Fitting a nanobody to a DUF2218 protein

The surface in question is a patch of helices, loops and a stretch of strand on a DUF2218 domain-containing protein from Gammaproteobacteria. The binder that covers it is a nanobody.

Target: MYQAKSKVKAERAAKYVDMLSHHFSRKVTVEKSEACSQVQFPMGLCHMSAVDGALVFRCEADSNDALQAVQSIIDRHIPLLKHIKDTKLDWTLETL

Starting nanobody: EVQLVESGGGLVQAGGSLRLSCVASGITISKNVLAWYRQPPGNERDWVATIIGGLKSYADSVKGRFTVSRDNAKNTLYLQMNSLEPEDTATYYCWDFDGNIWGQGTLVTVSS

Computed backbone of the complex, before any changes:
């Protein structure tokens, strides 16, 4: 199991979780709660959450190739988020 | 009209090779997230491979045997399938994640 995490400051983090969850739910299974969401991509999972004015992503996959694919999907969707549209996410790998 | 059209399926003996094509029209796929799926007879549709830019990823069951690629000039996604096994028998679909568009599928039958 491979994991990667990214955290970015966003005043509208909860709204961004909602926006991304809605967008992805048109394409894949999304399990959403109050300010947290789990998106089930074909090659892995992404947990999205809003914590203390920050947008947090945690990607999981069974291989490094699959993990990078999930990360790339998230990276490509940041431009949908108006106030952080130009942000390049910094990913930290988490060994399990 | 936006369409993905798969081709290249057919009957092949175990150990053989096939190359599937997925031609896109009405959209430019050069930067899109593209994937191959397959649906074995009587089963659910399973992920096979994904390409994002230059990054390629594969299901464990096909890694080392299948290669996904894209020709941006021809607006076409490919799946090179080598060392085919009877378990690879399925209808193969291409999928454009960004547009949420599926092709109609191409049948691959691998006989022993």
């Amino acid at each position: 199991m491979y994991q990667a995490k990214s955290k970015v400051k966003a005043e509208r983090a909860a709204k961004y979780v909602d926006m991304l969850s809605h967008h992805f739910s048109r394409k894949v299974t999304v399990e959403k709660s109050e300010a947290c969401s789990q998106v089930q991509f074909p090659m892995g999972l992404c947990h999205m959450s809003a914590v203390d004015g920050a947008l947090v992503f945690r990607c999981e996959a069974d291989s490094n190739d699959a993990l990078q694919a999930v990360q790339s999907i998230i990276d490509r969707h940041i431009p949908l988020l108006k106030h952080i549209k130009d942000t390049k996410l910094d990913w930290t790998l988490e060994t399990l | 009209e936006v369409q993905l059209v798969e081709s290249g399926g057919g009957l092949v003996q175990a150990g053989g090779s096939l190359r599937l094509s997925c031609v896109a029209s009405g959209i430019t796929i050069s930067k899109n997230v593209l994937a191959w799926y397959r649906q074995p007879p009587g089963n659910e549709r399973d992920w096979v491979a994904t390409i994002i830019g230059g990054l390629k990823s594969y299901a464990d069951s096909v890694k080392g045997r299948f290669t996904v690629s894209r020709d941006n000039a021809k607006n076409t996604l490919y799946l090179q399938m080598n060392s085919l096994e009877p378990e690879d028998t399925a209808t193969y679909y291409c999928w454009d994640f960004d547009g949420n568009i599926w092709g109609q599928g191409t049948l691959v039958t691998v006989s022993s």

All structures are computed, and each effect comes from comparing predicted interfaces, with nothing measured. Numbering runs sequentially along each chain and follows no antibody scheme. Each round makes substitutions in the nanobody and compares the result with the incumbent, the best design so far.

1. Q: The starting design has no reliable pose, so its CDR2 has no dependable contacts. What does changing isoleucine 52 to valine do there? A: The substitution is predicted to be beneficial, and the variant becomes the incumbent. A pose emerges with Val52 against the target's Ser72. Valine is one carbon smaller and may fit more easily beside this helix.

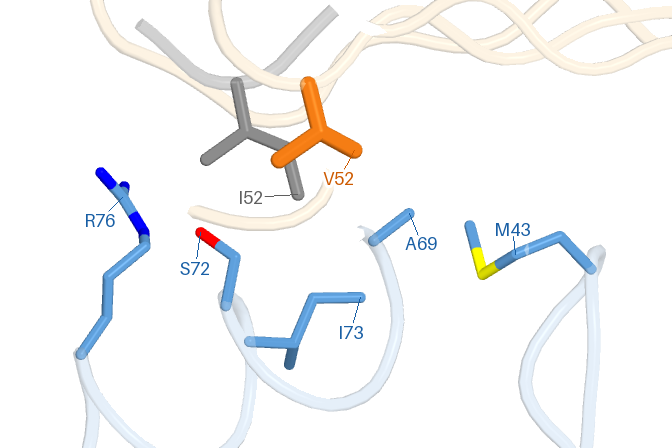
Isoleucine 52 to valine near target Ser72 and Ile73, with the old side chain gray, the new one orange and target residues blue. Each close-up shows one of several predicted models, with close polar atoms joined by dashes; the description keeps to bonds found in a majority of the models.

2. Q: Val52 rests on target Ser72, while Lys56 only grazes target Asp65. What follows from valine 52 to isoleucine together with lysine 56 to arginine? A: Predicted binding is weaker, and the incumbent stays. The pose is uncertain again, as it was with Ile52 at the start. That suggests isoleucine is responsible, although the arginine is not tested alone.

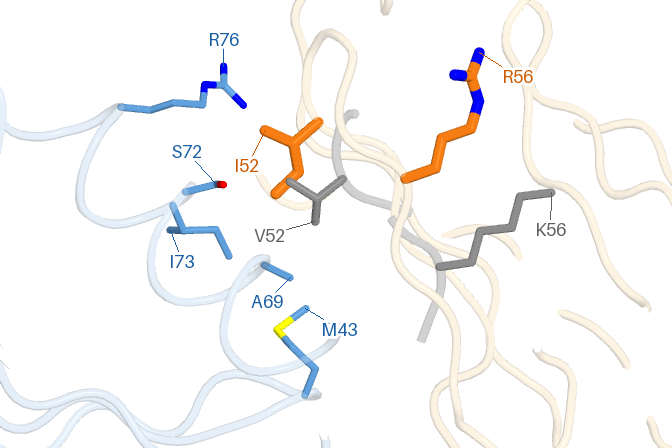
Valine 52 to isoleucine and lysine 56 to arginine, with target Ala69, Ser72 and Ile73.

3. Q: Thr50 in CDR2 touches target Met43. Phe97 in CDR3 lies against target Phe24, Lys27, Phe41, Ile73 and His77, with a backbone hydrogen bond to Lys27. How do threonine 50 to tryptophan and phenylalanine 97 to tyrosine fare? A: The pair comes out far ahead in the prediction, and both are carried forward. Trp50 spans target Val28, Phe41, Pro42, Met43 and Ile73, a nonpolar patch that plausibly suits its broad ring. Tyr97 touches only Lys27 and His77, keeping the backbone bond and adding a hydrogen bond to His77. This round cannot divide the credit.

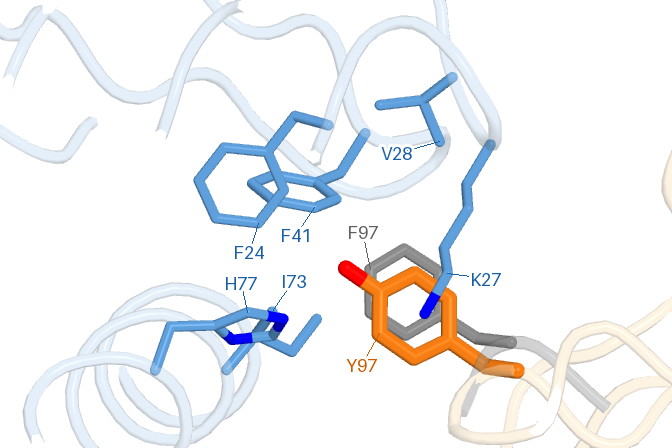
Phenylalanine 97 to tyrosine, with target Phe24, Lys27 and His77.

4. Q: Val33 in CDR1 leans on target Arg76, and Tyr97 bonds to target Lys27 and His77. What about valine 33 to glutamate with tyrosine 97 to tryptophan? A: This is a much poorer predicted binder, and it is dropped. No trustworthy pose remains to explain why. Glutamate may put charge where nonpolar packing is needed, or tryptophan may be too bulky.

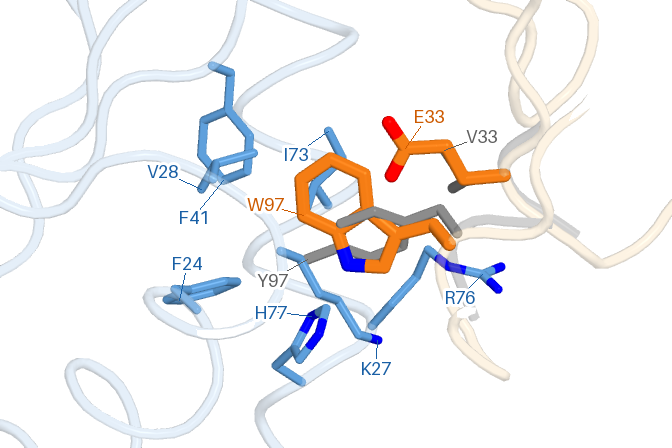
Valine 33 to glutamate and tyrosine 97 to tryptophan, laid onto the earlier pose beside target Lys27, Arg76 and His77.

5. Q: Ser57 in CDR2 touches target Met43, and Tyr97 sits against target Lys27 and His77. What happens with serine 57 to tyrosine and tyrosine 97 to leucine? A: They are expected to reduce affinity sharply, so neither is kept. Tyr57 still touches only Met43. Leu97 meets Ile73 and His77 but loses both hydrogen bonds, and Trp50 parts from Met43. Position 97 may need a ring, though either substitution could be at fault.

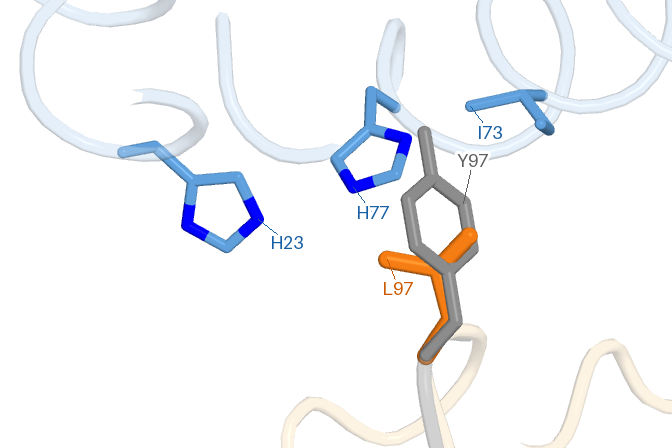
Tyrosine 97 to leucine, with the old binder laid onto the new pose near target Ile73 and His77.

6. Q: Leu55 in CDR2 covers target Asp65, Gln68 and Ala69. Asp98 in CDR3 has a salt bridge to target Arg76 and a backbone bond to Lys27. What is the effect of leucine 55 to valine plus aspartate 98 to glutamine? A: The combination is predicted to be deleterious and is set aside. The shorter Val55 no longer reaches Asp65, and uncharged Gln98 keeps the backbone bond but loses the salt bridge. Either loss might contribute.

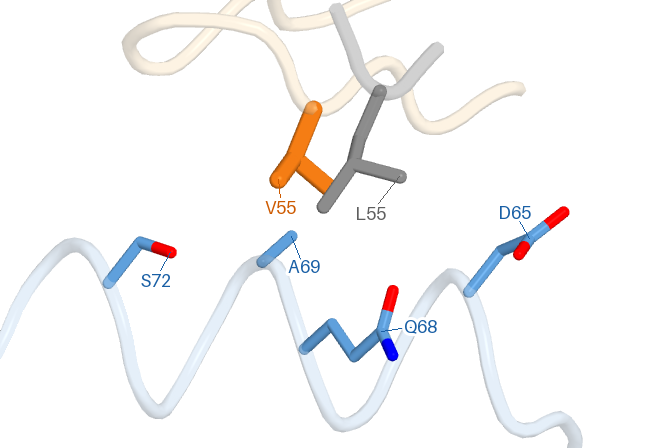
Leucine 55 to valine, with target Asp65, Gln68 and Ala69.

7. Q: Asn32 in CDR1 just brushes target Arg76, while Leu55 lies along target Asp65, Gln68 and Ala69. How does the design respond to asparagine 32 to glutamate and leucine 55 to phenylalanine? A: It comes out behind the incumbent in the prediction. Glu32 forms no salt bridge with Arg76 despite its opposite charge. Phe55 keeps Gln68 and Ala69 but loses Asp65, so the extra bulk seems to buy nothing.

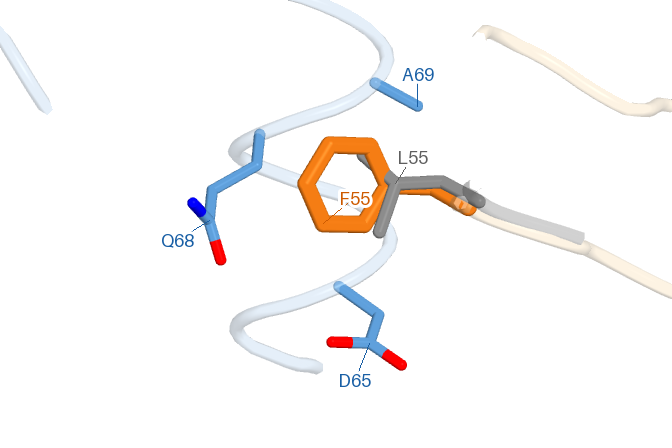
Leucine 55 to phenylalanine, with target Asp65, Gln68 and Ala69.

8. Q: Trp50 covers target Val28, Phe41, Pro42, Met43 and Ile73. What does tryptophan 50 to glycine do on its own? A: Predicted binding is far weaker, and tryptophan stays. Gly50 makes no lasting contact. The nanobody's Tyr37 and Trp95 now touch Pro42, and its Trp47 touches Met43, but they apparently cannot replace a ring that fills the patch.

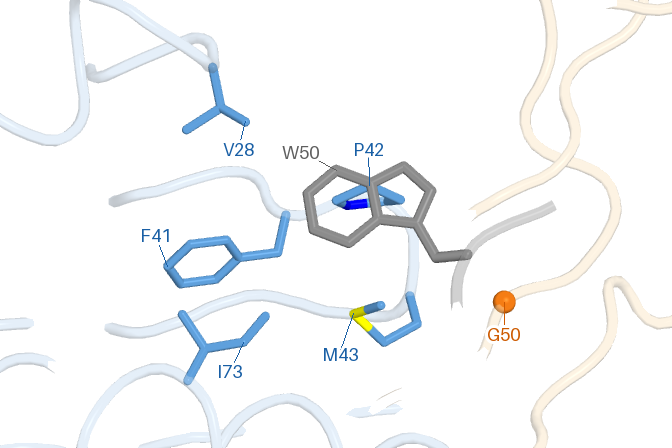
Tryptophan 50 to glycine, with target Val28, Phe41, Pro42, Met43 and Ile73.

9. Q: Asn32 is at the fringe of target Arg76, and Val52 now sits on target Ala69 and Ile73. What comes of asparagine 32 to arginine with valine 52 to lysine? A: The pair is predicted to be strongly deleterious and is discarded. With no reliable pose, the contacts offer no explanation. Both substitutions add positive charge near Arg76, and lysine may be too long for the space valine occupies.

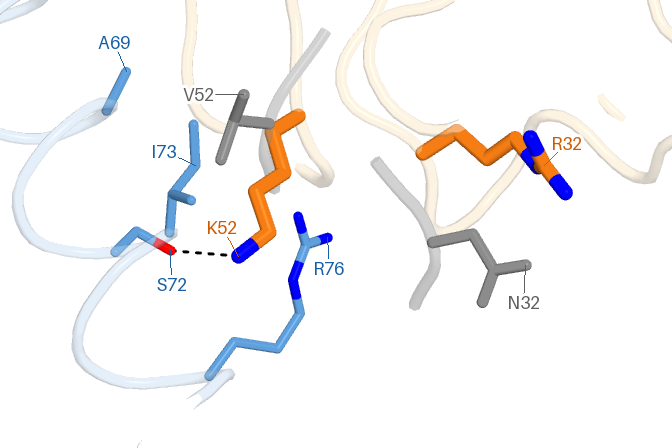
Valine 52 to lysine and asparagine 32 to arginine, with target Ala69, Ile73 and Arg76.

10. Q: Val33 touches target Arg76, and Tyr97 hydrogen-bonds to target His77 and Lys27. Where do valine 33 to isoleucine and tyrosine 97 to phenylalanine leave the design? A: They are expected to enhance affinity, and this variant becomes the incumbent. Ile33 reaches target Ile73 as well as Arg76. Phe97 gives up the bond to His77 but keeps its other contacts and adds Phe24. Better nonpolar packing from either or both may outweigh that loss and the loss of the Asp98 salt bridge.

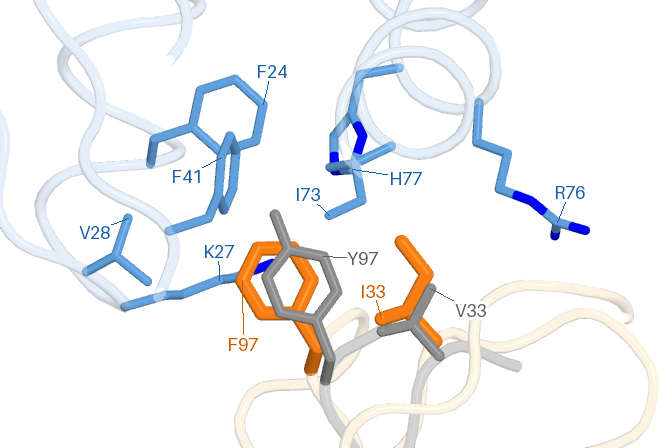
Tyrosine 97 to phenylalanine and valine 33 to isoleucine, with target Phe24, Ile73, Arg76 and His77.

11. Q: Val52 now rests on target Ser72 and Ile73, and Leu55 on target Gln68. What results from valine 52 to aspartate and leucine 55 to tryptophan? A: The variant falls far behind in the prediction and is not kept. Its pose is too uncertain to interpret. Charge beside Ile73 and crowding at position 55 are both possible causes.

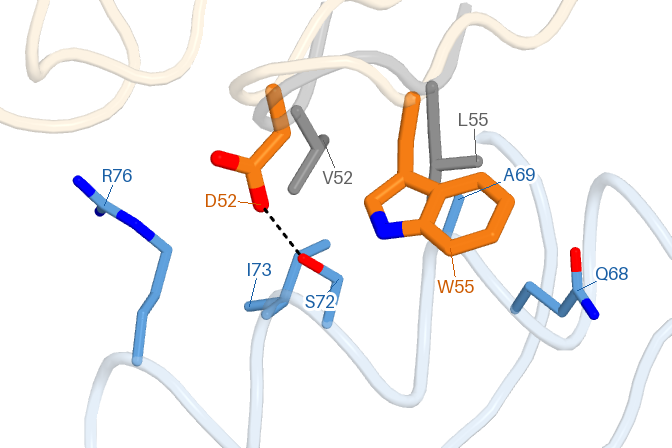
Valine 52 to aspartate and leucine 55 to tryptophan, with target Gln68, Ser72 and Ile73.

12. Q: Trp50 still lies across target Val28, Phe41, Pro42, Met43 and Ile73. How does tryptophan 50 to phenylalanine compare? A: It is a poorer predicted binder, so the incumbent holds. Phe50 keeps only Pro42 and Met43, while the nanobody's Phe97 picks up Phe41. The penalty is milder than with glycine, suggesting that a smaller ring does part of the job.

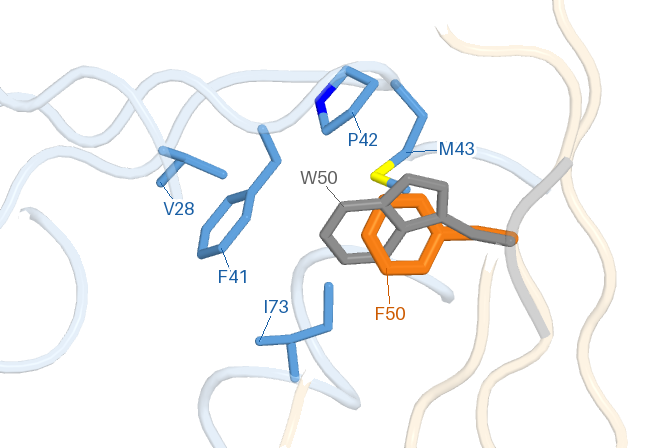
Tryptophan 50 to phenylalanine, with target Val28, Phe41, Pro42, Met43 and Ile73.

13. Q: With Trp50 on that same patch, what does tryptophan 50 to threonine, the starting residue, do? A: It is expected to reduce affinity greatly and is dropped. Thr50 reaches only target Met43, which the nanobody's Ser57 no longer touches. This single substitution supports the inference that tryptophan drives much of the gain in round 3.

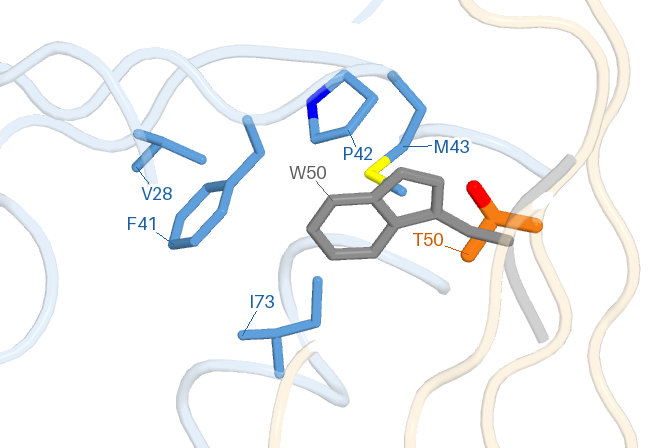
Tryptophan 50 to threonine, with target Val28, Phe41, Pro42, Met43 and Ile73.

14. Q: Ser57 touches target Met43, and Trp95 in CDR3 lies against target Lys27. What about serine 57 to leucine with tryptophan 95 to aspartate? A: Predicted binding is much weaker, and neither is retained. Leu57 adds target Pro42 and Asp95 forms a salt bridge with Lys27. However, the pose shifts, with Trp50 and Val52 both leaving target Ile73. The new contacts seem to come at the expense of central packing.

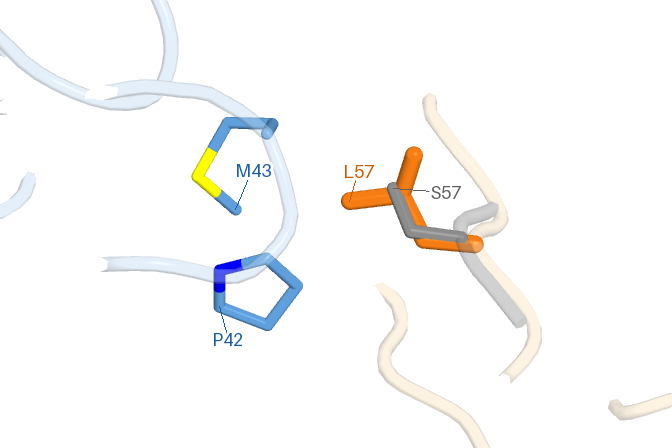
Serine 57 to leucine, with the old binder laid onto the new pose near target Pro42 and Met43.

15. Q: Lys31 in CDR1 makes a backbone hydrogen bond to target Arg76, and Trp95 rests on target Lys27. What follows from lysine 31 to aspartate and tryptophan 95 to aspartate? A: The prediction puts this pair well behind, leaving the incumbent in place. Asp31 keeps the backbone bond. Asp95 again pairs with the charge of Lys27, this time without packing against it. Its presence in both this round and the previous one suggests that a salt bridge is a poor trade for the ring, though it is never tested alone.

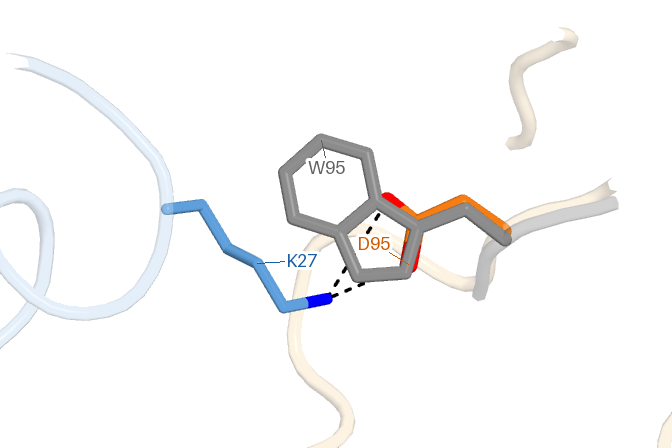
Tryptophan 95 to aspartate, with target Lys27.

16. Q: Trp50 covers the patch around target Phe41, and Val52 touches target Ser72 and Ile73. How do tryptophan 50 to threonine and valine 52 to aspartate fare together? A: They are predicted to be highly deleterious and are not adopted. Thr50 touches only Met43. Asp52 gains a hydrogen bond to Ser72 and a salt bridge to Arg76, but these do not rescue the design. Since Thr50 alone is already very costly, the aspartate's own effect is unclear.

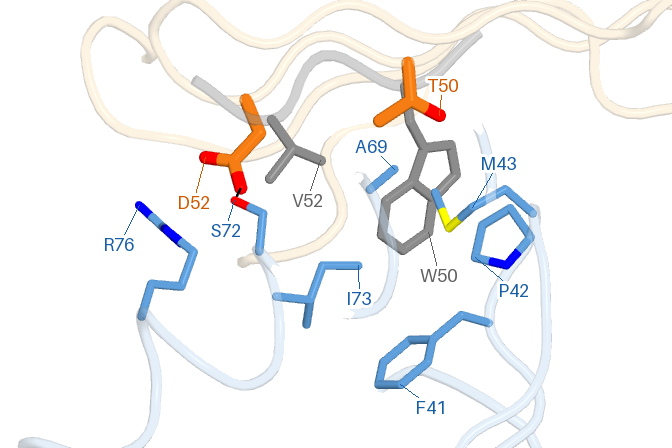
Tryptophan 50 to threonine and valine 52 to aspartate, with target Met43, Ser72 and Arg76.

The best design overall is the incumbent from round 10, a far better predicted binder than the start, with a confidently modelled interface. It carries valine 33 to isoleucine, threonine 50 to tryptophan and isoleucine 52 to valine.

Final nanobody: EVQLVESGGGLVQAGGSLRLSCVASGITISKNILAWYRQPPGNERDWVAWIVGGLKSYADSVKGRFTVSRDNAKNTLYLQMNSLEPEDTATYYCWDFDGNIWGQGTLVTVSS

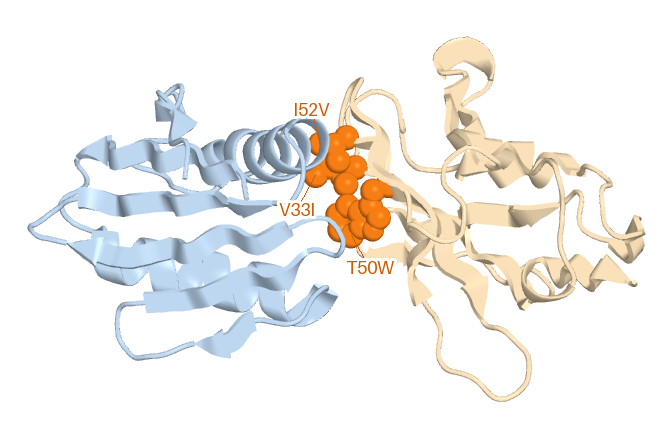
The whole final complex, with the target pale blue, the nanobody pale orange and side chains that differ from the start as orange spheres.

What does this target want? The predictions favor nonpolar packing, above all a tryptophan at nanobody position 50 to span target Val28, Phe41, Pro42, Met43 and Ile73. Beside it they favor a compact valine at 52, against target Ser72 and Ile73. On evidence from paired substitutions, they also favor isoleucine at 33 against target Ile73 and Arg76, phenylalanine at 97 between target Phe24, Lys27 and His77, and tryptophan at 95 along Lys27. Hydrogen bonds involving backbone atoms tie the nanobody's Lys31 to target Arg76, its Phe97 and Asp98 to Lys27, and its Asn100 to Arg26.

The predictions argue against any smaller side chain tried at 50 and, less directly, against added bulk at 52, 55 or 57 and charge at 33, 52 or 95. Although target Lys27 and Arg76 offer positive charges, no design that trades a nonpolar side chain for a salt bridge to them comes out ahead.